Q: The target is the Cupin domain protein from Microbulbifer, and the binder is a 93-residue minibinder.
Target sequence: MKTNKSIRQKYYHLWTDENYISRTTEQYFTDFALIQYSNPTPEYHYQDLPVVKGSEFAILPPGWESDFHPTPSPQWVITLSGQWSTTTKDGVSITYQPGDVHFGGDLPIEELPLNQQGHRALNPSSKEPAKVLIIPVNSPLTPPQNRGTP
Starting binder sequence: SRDELIERFLAAVAAGEDEISVTDADGWSISATIEERFGMRILYATAQDPSGTKSRPLQFVFDRSSDPRDVSADDLRRLRKMLRRKLRRLEEE

A model of the two together, with the target as the first chain:
């Protein structure tokens, strides 16, 4: 499973729990495989990821903010510069810095109005835009609470 | 008044307008566009004081509706609250 604890990739997983509440959980990909494509040195690769459907750059202007809404489709959001934050209804807020990896997986729940589910987002800076790369994918990641019971 | 400005803005939203600009006699304004993305109707709005200073931009997602002219009272109430906060902050600057 893990080959080395220093070989891992952190991401912030935005997901919906069994009570229809969006949660943000700090998670890690850990099952990197050592692969040699060329000499002299092999590389560590994690390849068990959803299929990419597209990509776009987005700029969140200074002070940008939203009301509560779900993530419309599963997607990575990579922070390139500036800062932005998500807040879930449990009161947890994460502010993303350059290099942080966010996965949006709190997809629309038909049972709830759109503005009564999901998360809020904002750019906390009054002066600097946040620049992000958005990568939609074909399926959500497995939620962290998805562990077996006997 | 700024409350009257907000109510004129909300009336335009309720009428199903996609591009809105309202200005009061004192020079305060609210402008917005409403777009559909990913099956959601999303409002993008900015308020402006008489000197031309703009509020921080607002993104608001409407609840599901088969008709853009059938905006729920809850959506209007939540949007009103957010716009009041925007104008109050702009006055404090």
The structures are models, and every effect on binding discussed here is a prediction, not a measurement. Trial 1 is L58F. What does Leu58 do before the change?

A: Leu58 sits on the binder's strand 4 and makes only slight contact with the target's Glu65. The mutation is predicted to be neutral, so the starting design remains the incumbent. Phe58 touches Glu65 as lightly as Leu58 did. Around it, the backbone of binder Val61 gains a hydrogen bond to target Asn115, while Gln59 loses its hydrogen bond to Trp64, and Phe60 and Met82 both lose contact with Asp67. A likely reason for the level result is that a larger side chain gains little where there is so little contact to build on.

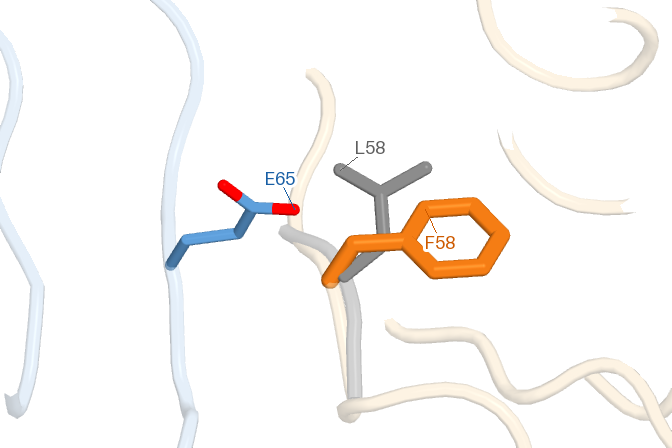
L58F in close-up, with the old side chain in gray, the new one in orange and the target's Glu65 in blue. Dashes in these pictures mark polar contacts in a single prediction; the text goes by what most predictions agree on, which may be fewer bonds.

Q: Trial 2 is F38H + D75I. Where are those two residues?

A: Phe38 is in a binder loop, resting against the target's Pro72. Asp75 is on helix 2 and hydrogen-bonds to the target's Asn115. Together the mutations score level with the incumbent, which stays. His38 still covers Pro72, but Ile75 has only a faint contact with Asn115, and binder Arg37 loses its salt bridge with target Glu56. Histidine is also aromatic, which probably helps it stand in for phenylalanine against a proline. The level score suggests that neither polar contact is decisive, though a paired trial can hide opposing effects.

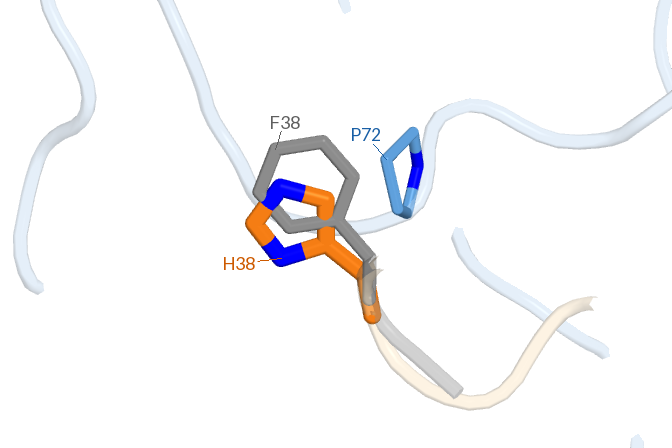
F38H in close-up, with the target's Pro72.

Q: Trial 3 takes the same loop position alone: F38Y. Does a hydroxyl on the ring matter?

A: The residue being replaced is again Phe38, lying against Pro72. No real change is expected: F38Y is predicted to be neutral and is not carried forward. Tyr38 keeps the contact with Pro72, while Gln59 on strand 4 loses its hydrogen bond to Trp64. The likely reason is that tyrosine keeps the aromatic ring, the part of the side chain that suits a proline.

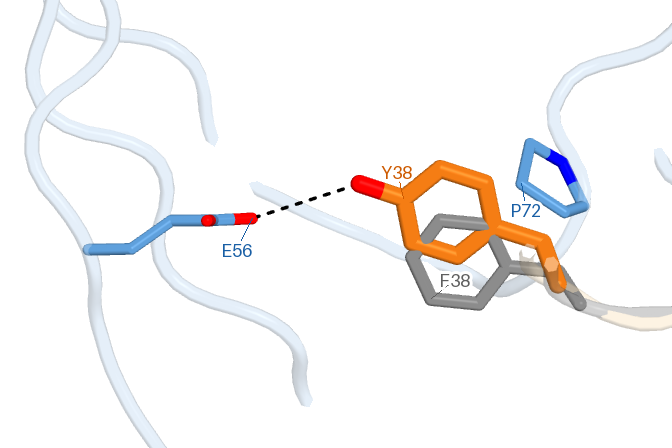
F38Y in close-up, with the target's Glu56 and Pro72.

Q: Trial 4 is F38D + R64S. What does Arg64 contribute?

A: Arg64, in a binder loop, is a busy residue. Its side chain hydrogen-bonds to the backbone of the target's Ile109 and Leu112, and it also lies against Glu110 and Leu114. Phe38 still covers Pro72. This pair scores below the incumbent and is dropped. The model gives no reliable placement for either new side chain, so new contacts can't be described. Asp38 has no ring to set against Pro72, and Ser64 is too short to replace an arginine's reach; either loss could contribute, and the trial can't divide the blame.

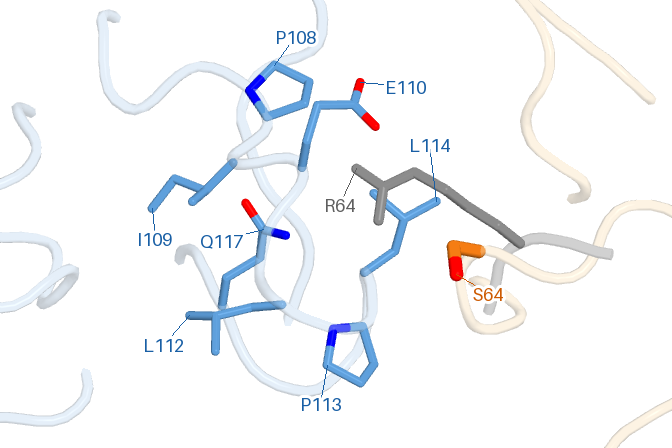
R64S laid onto the earlier design's pose, with the target's Pro108, Ile109, Glu110, Leu112, Pro113, Leu114 and Gln117.

Q: Trial 5 moves to helix 2 with M82Q + K86I. What do those residues meet?

A: Met82 rests against the target's Asp67. Lys86 lies along Glu65 and forms a salt bridge with it. The double mutation is predicted to be deleterious, and the incumbent stays. Neither Gln82 nor Ile86 has a dependable modelled position. The pair removes both a greasy side chain and a positive charge, but nothing here shows which loss matters, or whether both do.

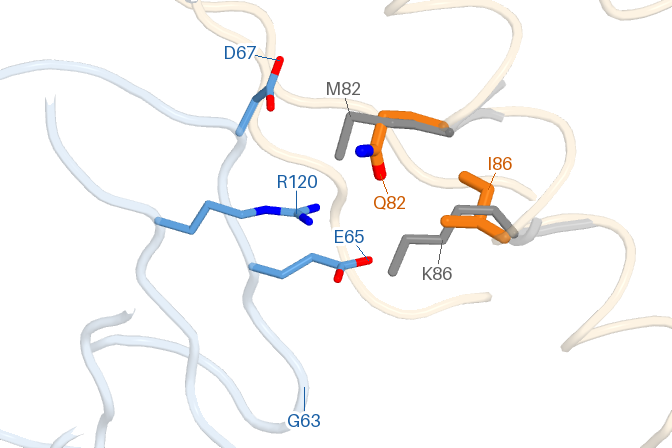
M82Q and K86I laid onto the earlier design's pose, with the target's Gly63, Glu65, Asp67 and Arg120.

Q: Trial 6 is K86R, on its own. Is one positive charge as good as another here?

A: The starting point is the same Lys86, paired with the target's Glu65. By prediction, yes: K86R is neutral, and Lys86 is kept. Arg86 repeats both the packing and the salt bridge with Glu65. Since the charge is conserved, a similar score is unsurprising.

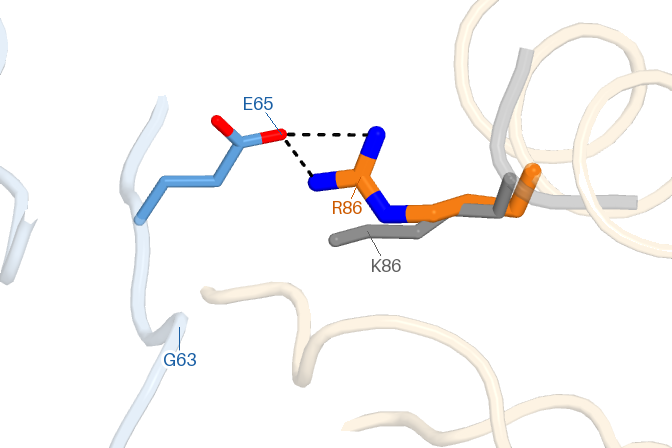
K86R in close-up, with the target's Gly63 and Glu65.

Q: Trial 7 is F62I + R85Q. What are the old residues doing?

A: Phe62, in a loop, just grazes the target's Leu114. Arg85, on helix 2, sits near the target's Arg120, a residue of like charge. Taking that charge away might look attractive, yet the pair is expected to hurt binding, and the incumbent holds. The new side chains are not placed with confidence. The starting contacts don't explain the drop, and the two mutations can't be separated.

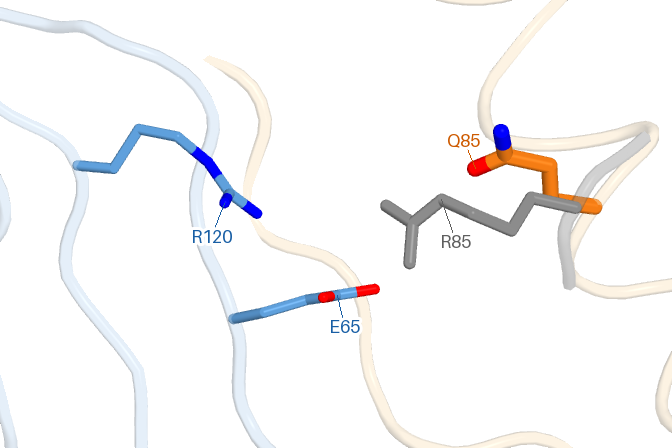
R85Q in close-up, with the target's Glu65 and Arg120.

Q: Trial 8 is M40I + R56E. Which parts of the target do they face?

A: Met40, on strand 3, lies over the target's Pro70 and Pro72. Arg56, on strand 4, rests against Gly63. The combination scores below the incumbent and goes no further. Neither replacement has a trustworthy pose. One plausible factor is charge: R56E puts a negative side chain near a target stretch that already holds Glu65 and Asp67. The part played by M40I remains unknown.

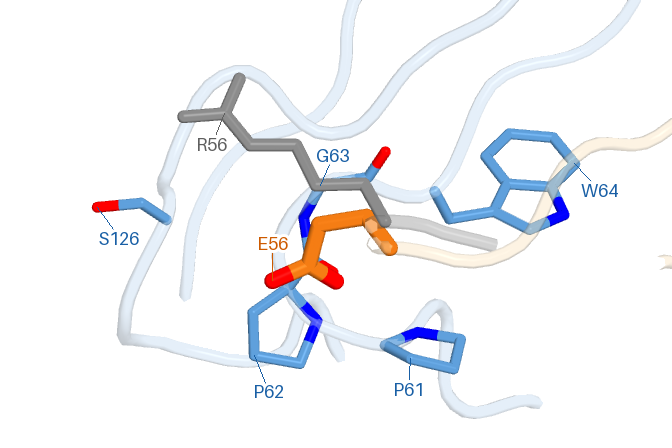
R56E laid onto the earlier design's pose, with the target's Pro61, Pro62, Gly63, Trp64 and Ser126.

Q: Trial 9 is P57I + Q59M, both on strand 4. What is there to begin with?

A: Pro57 lies against the target's Trp64, and its backbone hydrogen-bonds to the backbone of Glu65. Gln59 hydrogen-bonds to Trp64, touches Trp64 and Ser66, and makes backbone pairings with Glu65 and Asp67. The pair is predicted to be beneficial, so both mutations are carried forward in a new incumbent. Ile57 adds contact with Pro61, and Met59 adds His69, with the backbone pairings intact. The costs are Gln59's hydrogen bond to Trp64 and the salt bridge between Arg37 and Glu56. Larger hydrophobic surface facing Pro61 and Trp64 probably outweighs those losses, although the two mutations share the credit.

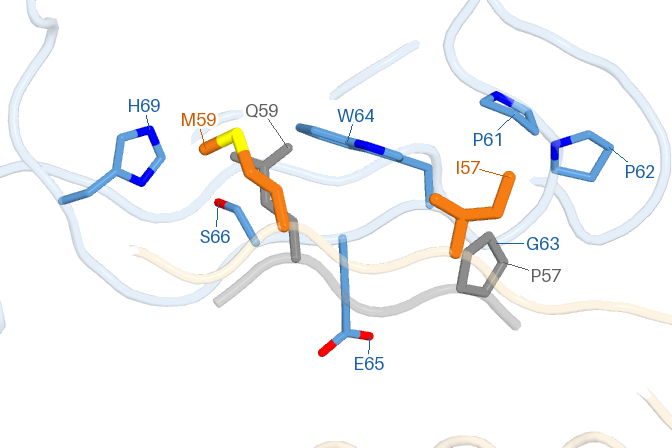
P57I and Q59M in close-up, with the target's Pro61, Pro62, Gly63, Trp64, Glu65, Ser66 and His69.

Q: Trial 10, on that new incumbent, is L58A + R78Q. What does Arg78 hold?

A: Arg78, on helix 2, forms a salt bridge with the target's Asp67 and lies against Asn115. Leu58 still has only its light touch on Glu65. The pair is predicted to be strongly deleterious, falling far below the incumbent, which stays. Neither new residue is positioned reliably. Glutamine is uncharged and can't form the salt bridge with Asp67, which may account for part of the fall, but L58A could contribute too.

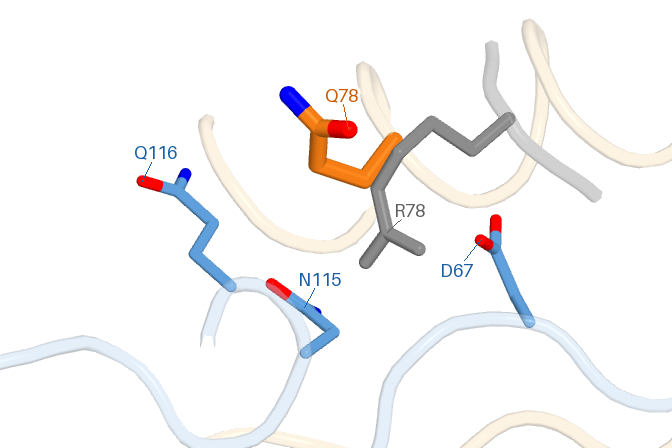
R78Q in close-up, with the target's Asp67, Asn115 and Gln116.

Q: Trial 11 is R64K + R85E. Has either position changed its role?

A: Arg64 keeps its hydrogen bonds to the backbone of Ile109 and Leu112 and its contacts with Glu110 and Leu114. Arg85, in this incumbent, now forms a salt bridge with the target's Glu65. The two mutations are expected to hurt, and neither is kept. No firm pose is available for Lys64 or Glu85. A likely contributor is the reversed charge at 85, which sets glutamate near glutamate; whether lysine at 64 would be tolerated alone is not shown.

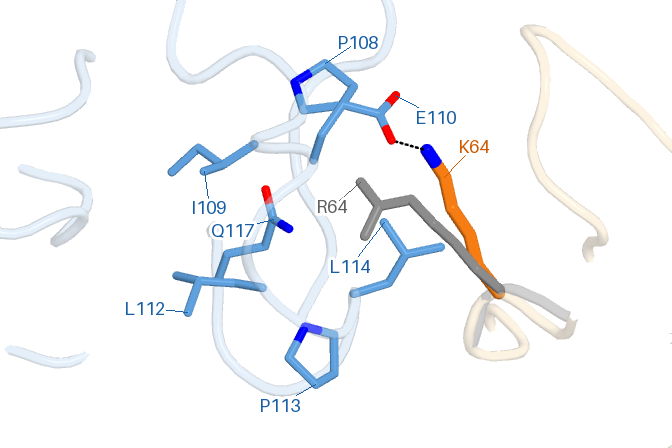
R64K in close-up, with the target's Pro108, Ile109, Glu110, Leu112, Pro113, Leu114 and Gln117.

Q: Trial 12 returns to helix 2 with K86F alone. What would be given up?

A: Lys86 has its salt bridge and packing with the target's Glu65, plus a side-chain hydrogen bond to the backbone of Gly63. Even so, K86F scores far above the incumbent and replaces it. Phe86 keeps contact with Glu65 but has neither polar interaction, and Arg78 loses its contact with Asn115. The listed contacts don't account for so large a gain. At most, they suggest that a big aromatic side chain is worth more here than the charge.

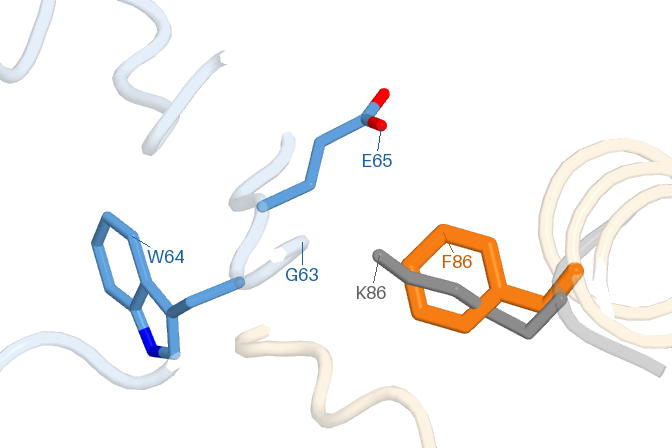
K86F in close-up, with the target's Gly63, Trp64 and Glu65.

Q: Trial 13 is D63I + R78N. What do those residues touch in the new incumbent?

A: Asp63, in a loop, sits against the target's Pro113. Arg78 has its salt bridge with Asp67 and a side-chain hydrogen bond to the backbone of Asn115. The pair scores far below the incumbent, which is retained. Ile63 holds on to Pro113 and reaches Asn115, but Asn78 has no lasting contact with the target. Nearby, Arg64 loses its hydrogen bonds to the backbone of Ile109 and Leu112 and its packing against Glu110. The shorter, uncharged Asn78 can't replace the salt bridge, a likely part of the cost, though D63I may share it.

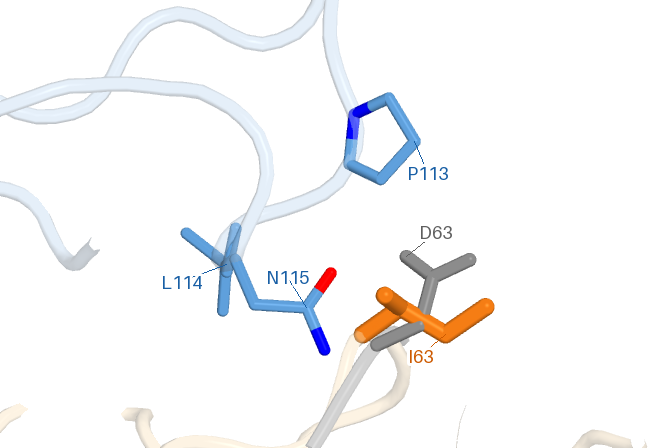
D63I in close-up, with the target's Pro113, Leu114 and Asn115.

Q: Trial 14 tries F38Y again, now beside Ile57, Met59 and Phe86. Does the new setting change the answer?

A: Phe38 is still the residue covering the target's Pro72. The mutation is again predicted to be neutral, and Phe38 stays. Tyr38 makes the same contact with Pro72, in keeping with the idea that the aromatic ring does most of the work.

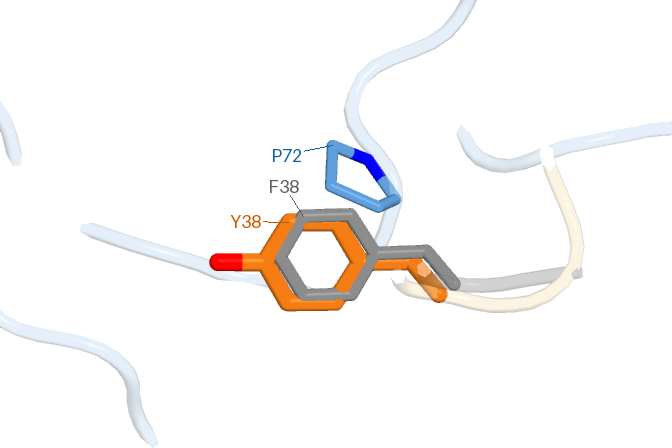
F38Y in close-up, with the target's Pro72.

Q: Trial 15 is D63Y + R85Y. What is at stake?

A: Asp63 rests against Pro113, while Arg85 forms its salt bridge with Glu65, close to the like-charged Arg120. Two tyrosines here are predicted to be deleterious, so the incumbent is unchanged. Tyr63 keeps Pro113, and Tyr85 makes only a weak contact with Glu65. Ile57 gains a backbone pairing with Gly63, but Arg64 loses its hydrogen bond to the backbone of Ile109 and both its packing and its salt bridge with Glu110. The lost charge pairs plausibly outweigh that gain.

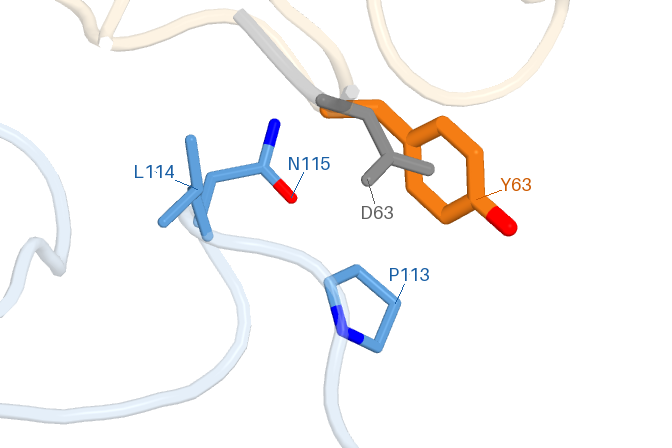
D63Y in close-up, with the target's Pro113, Leu114 and Asn115.

Q: Trial 16 is I57Y + F62L. What do the current residues do?

A: Ile57 covers the target's Pro61 and Trp64 and pairs through its backbone with Glu65. Phe62 has slight contact with Leu114 and Asn115. The pair is expected to help: it scores above the incumbent, and both mutations are carried forward. Tyr57 keeps Pro61 and Trp64 and adds a backbone pairing with Gly63; Leu62 just touches Leu114. Elsewhere, Arg37 bonds with Glu56, Asp74 hydrogen-bonds to Asn115, and Arg78 trades its hydrogen bond to the Asn115 backbone for packing against that residue. An aromatic side chain probably suits the proline and tryptophan, but F62L could also contribute.

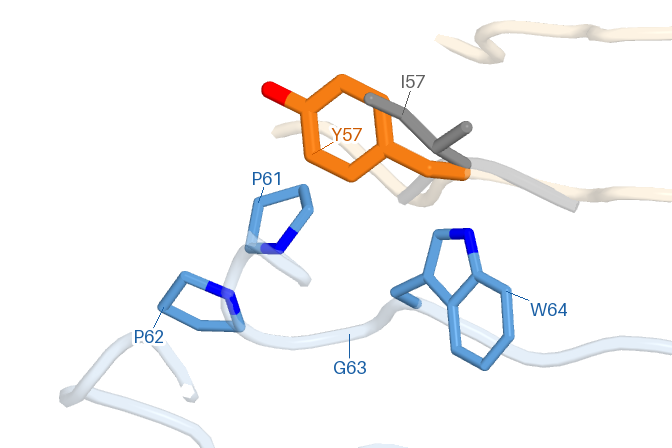
I57Y in close-up, with the target's Pro61, Pro62, Gly63 and Trp64.

Q: Which design stands best overall?

A: The one from trial 16. It carries P57Y, Q59M, F62L and K86F relative to the start, and it scores far above it.
Best binder sequence: SRDELIERFLAAVAAGEDEISVTDADGWSISATIEERFGMRILYATAQDPSGTKSRYLMFVLDRSSDPRDVSADDLRRLRKMLRRFLRRLEEE

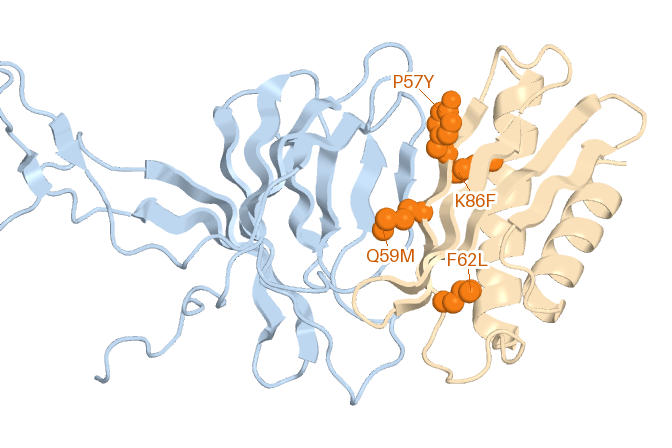
The whole complex, with the target in pale blue, the binder in pale orange and the side chains that differ from the start as orange spheres.

Q: So what does this target want from a binder?

A: The predictions favor a strand laid along target residues 63 to 67, with large hydrophobic or aromatic side chains facing outward. Position 57 does well with isoleucine and then tyrosine against Pro61 and Trp64, and position 59 with methionine against Trp64, Ser66 and His69, though each gain came in a pair. Position 86 gives the clearest lesson, because K86F was tested alone: phenylalanine is strongly favored over lysine, while arginine merely matches lysine. Isoleucine there fared badly alongside M82Q, so being hydrophobic may not be enough.

Position 38 wants an aromatic ring against Pro72. Tyrosine is neutral in two settings and histidine is tolerated in a pair, whereas aspartate appears in a losing one.

Around this surface, the predictions favor keeping the arginines: 78 for Asp67, 85 for Glu65, and 64 for Glu110 and the nearby backbone. Every trial that replaces one of them scores lower, most severely at 78, but always with a second mutation, so the individual costs are unproven. Asp63, Met40, Arg56 and Met82 are also safer left alone, with the same caution.

What to avoid, then, is adding negative charge near Glu65 and Asp67, or trading the arginines for shorter or uncharged side chains. Polar contacts are not all equal, however: the lysine salt bridge at 86 is well worth giving up for phenylalanine.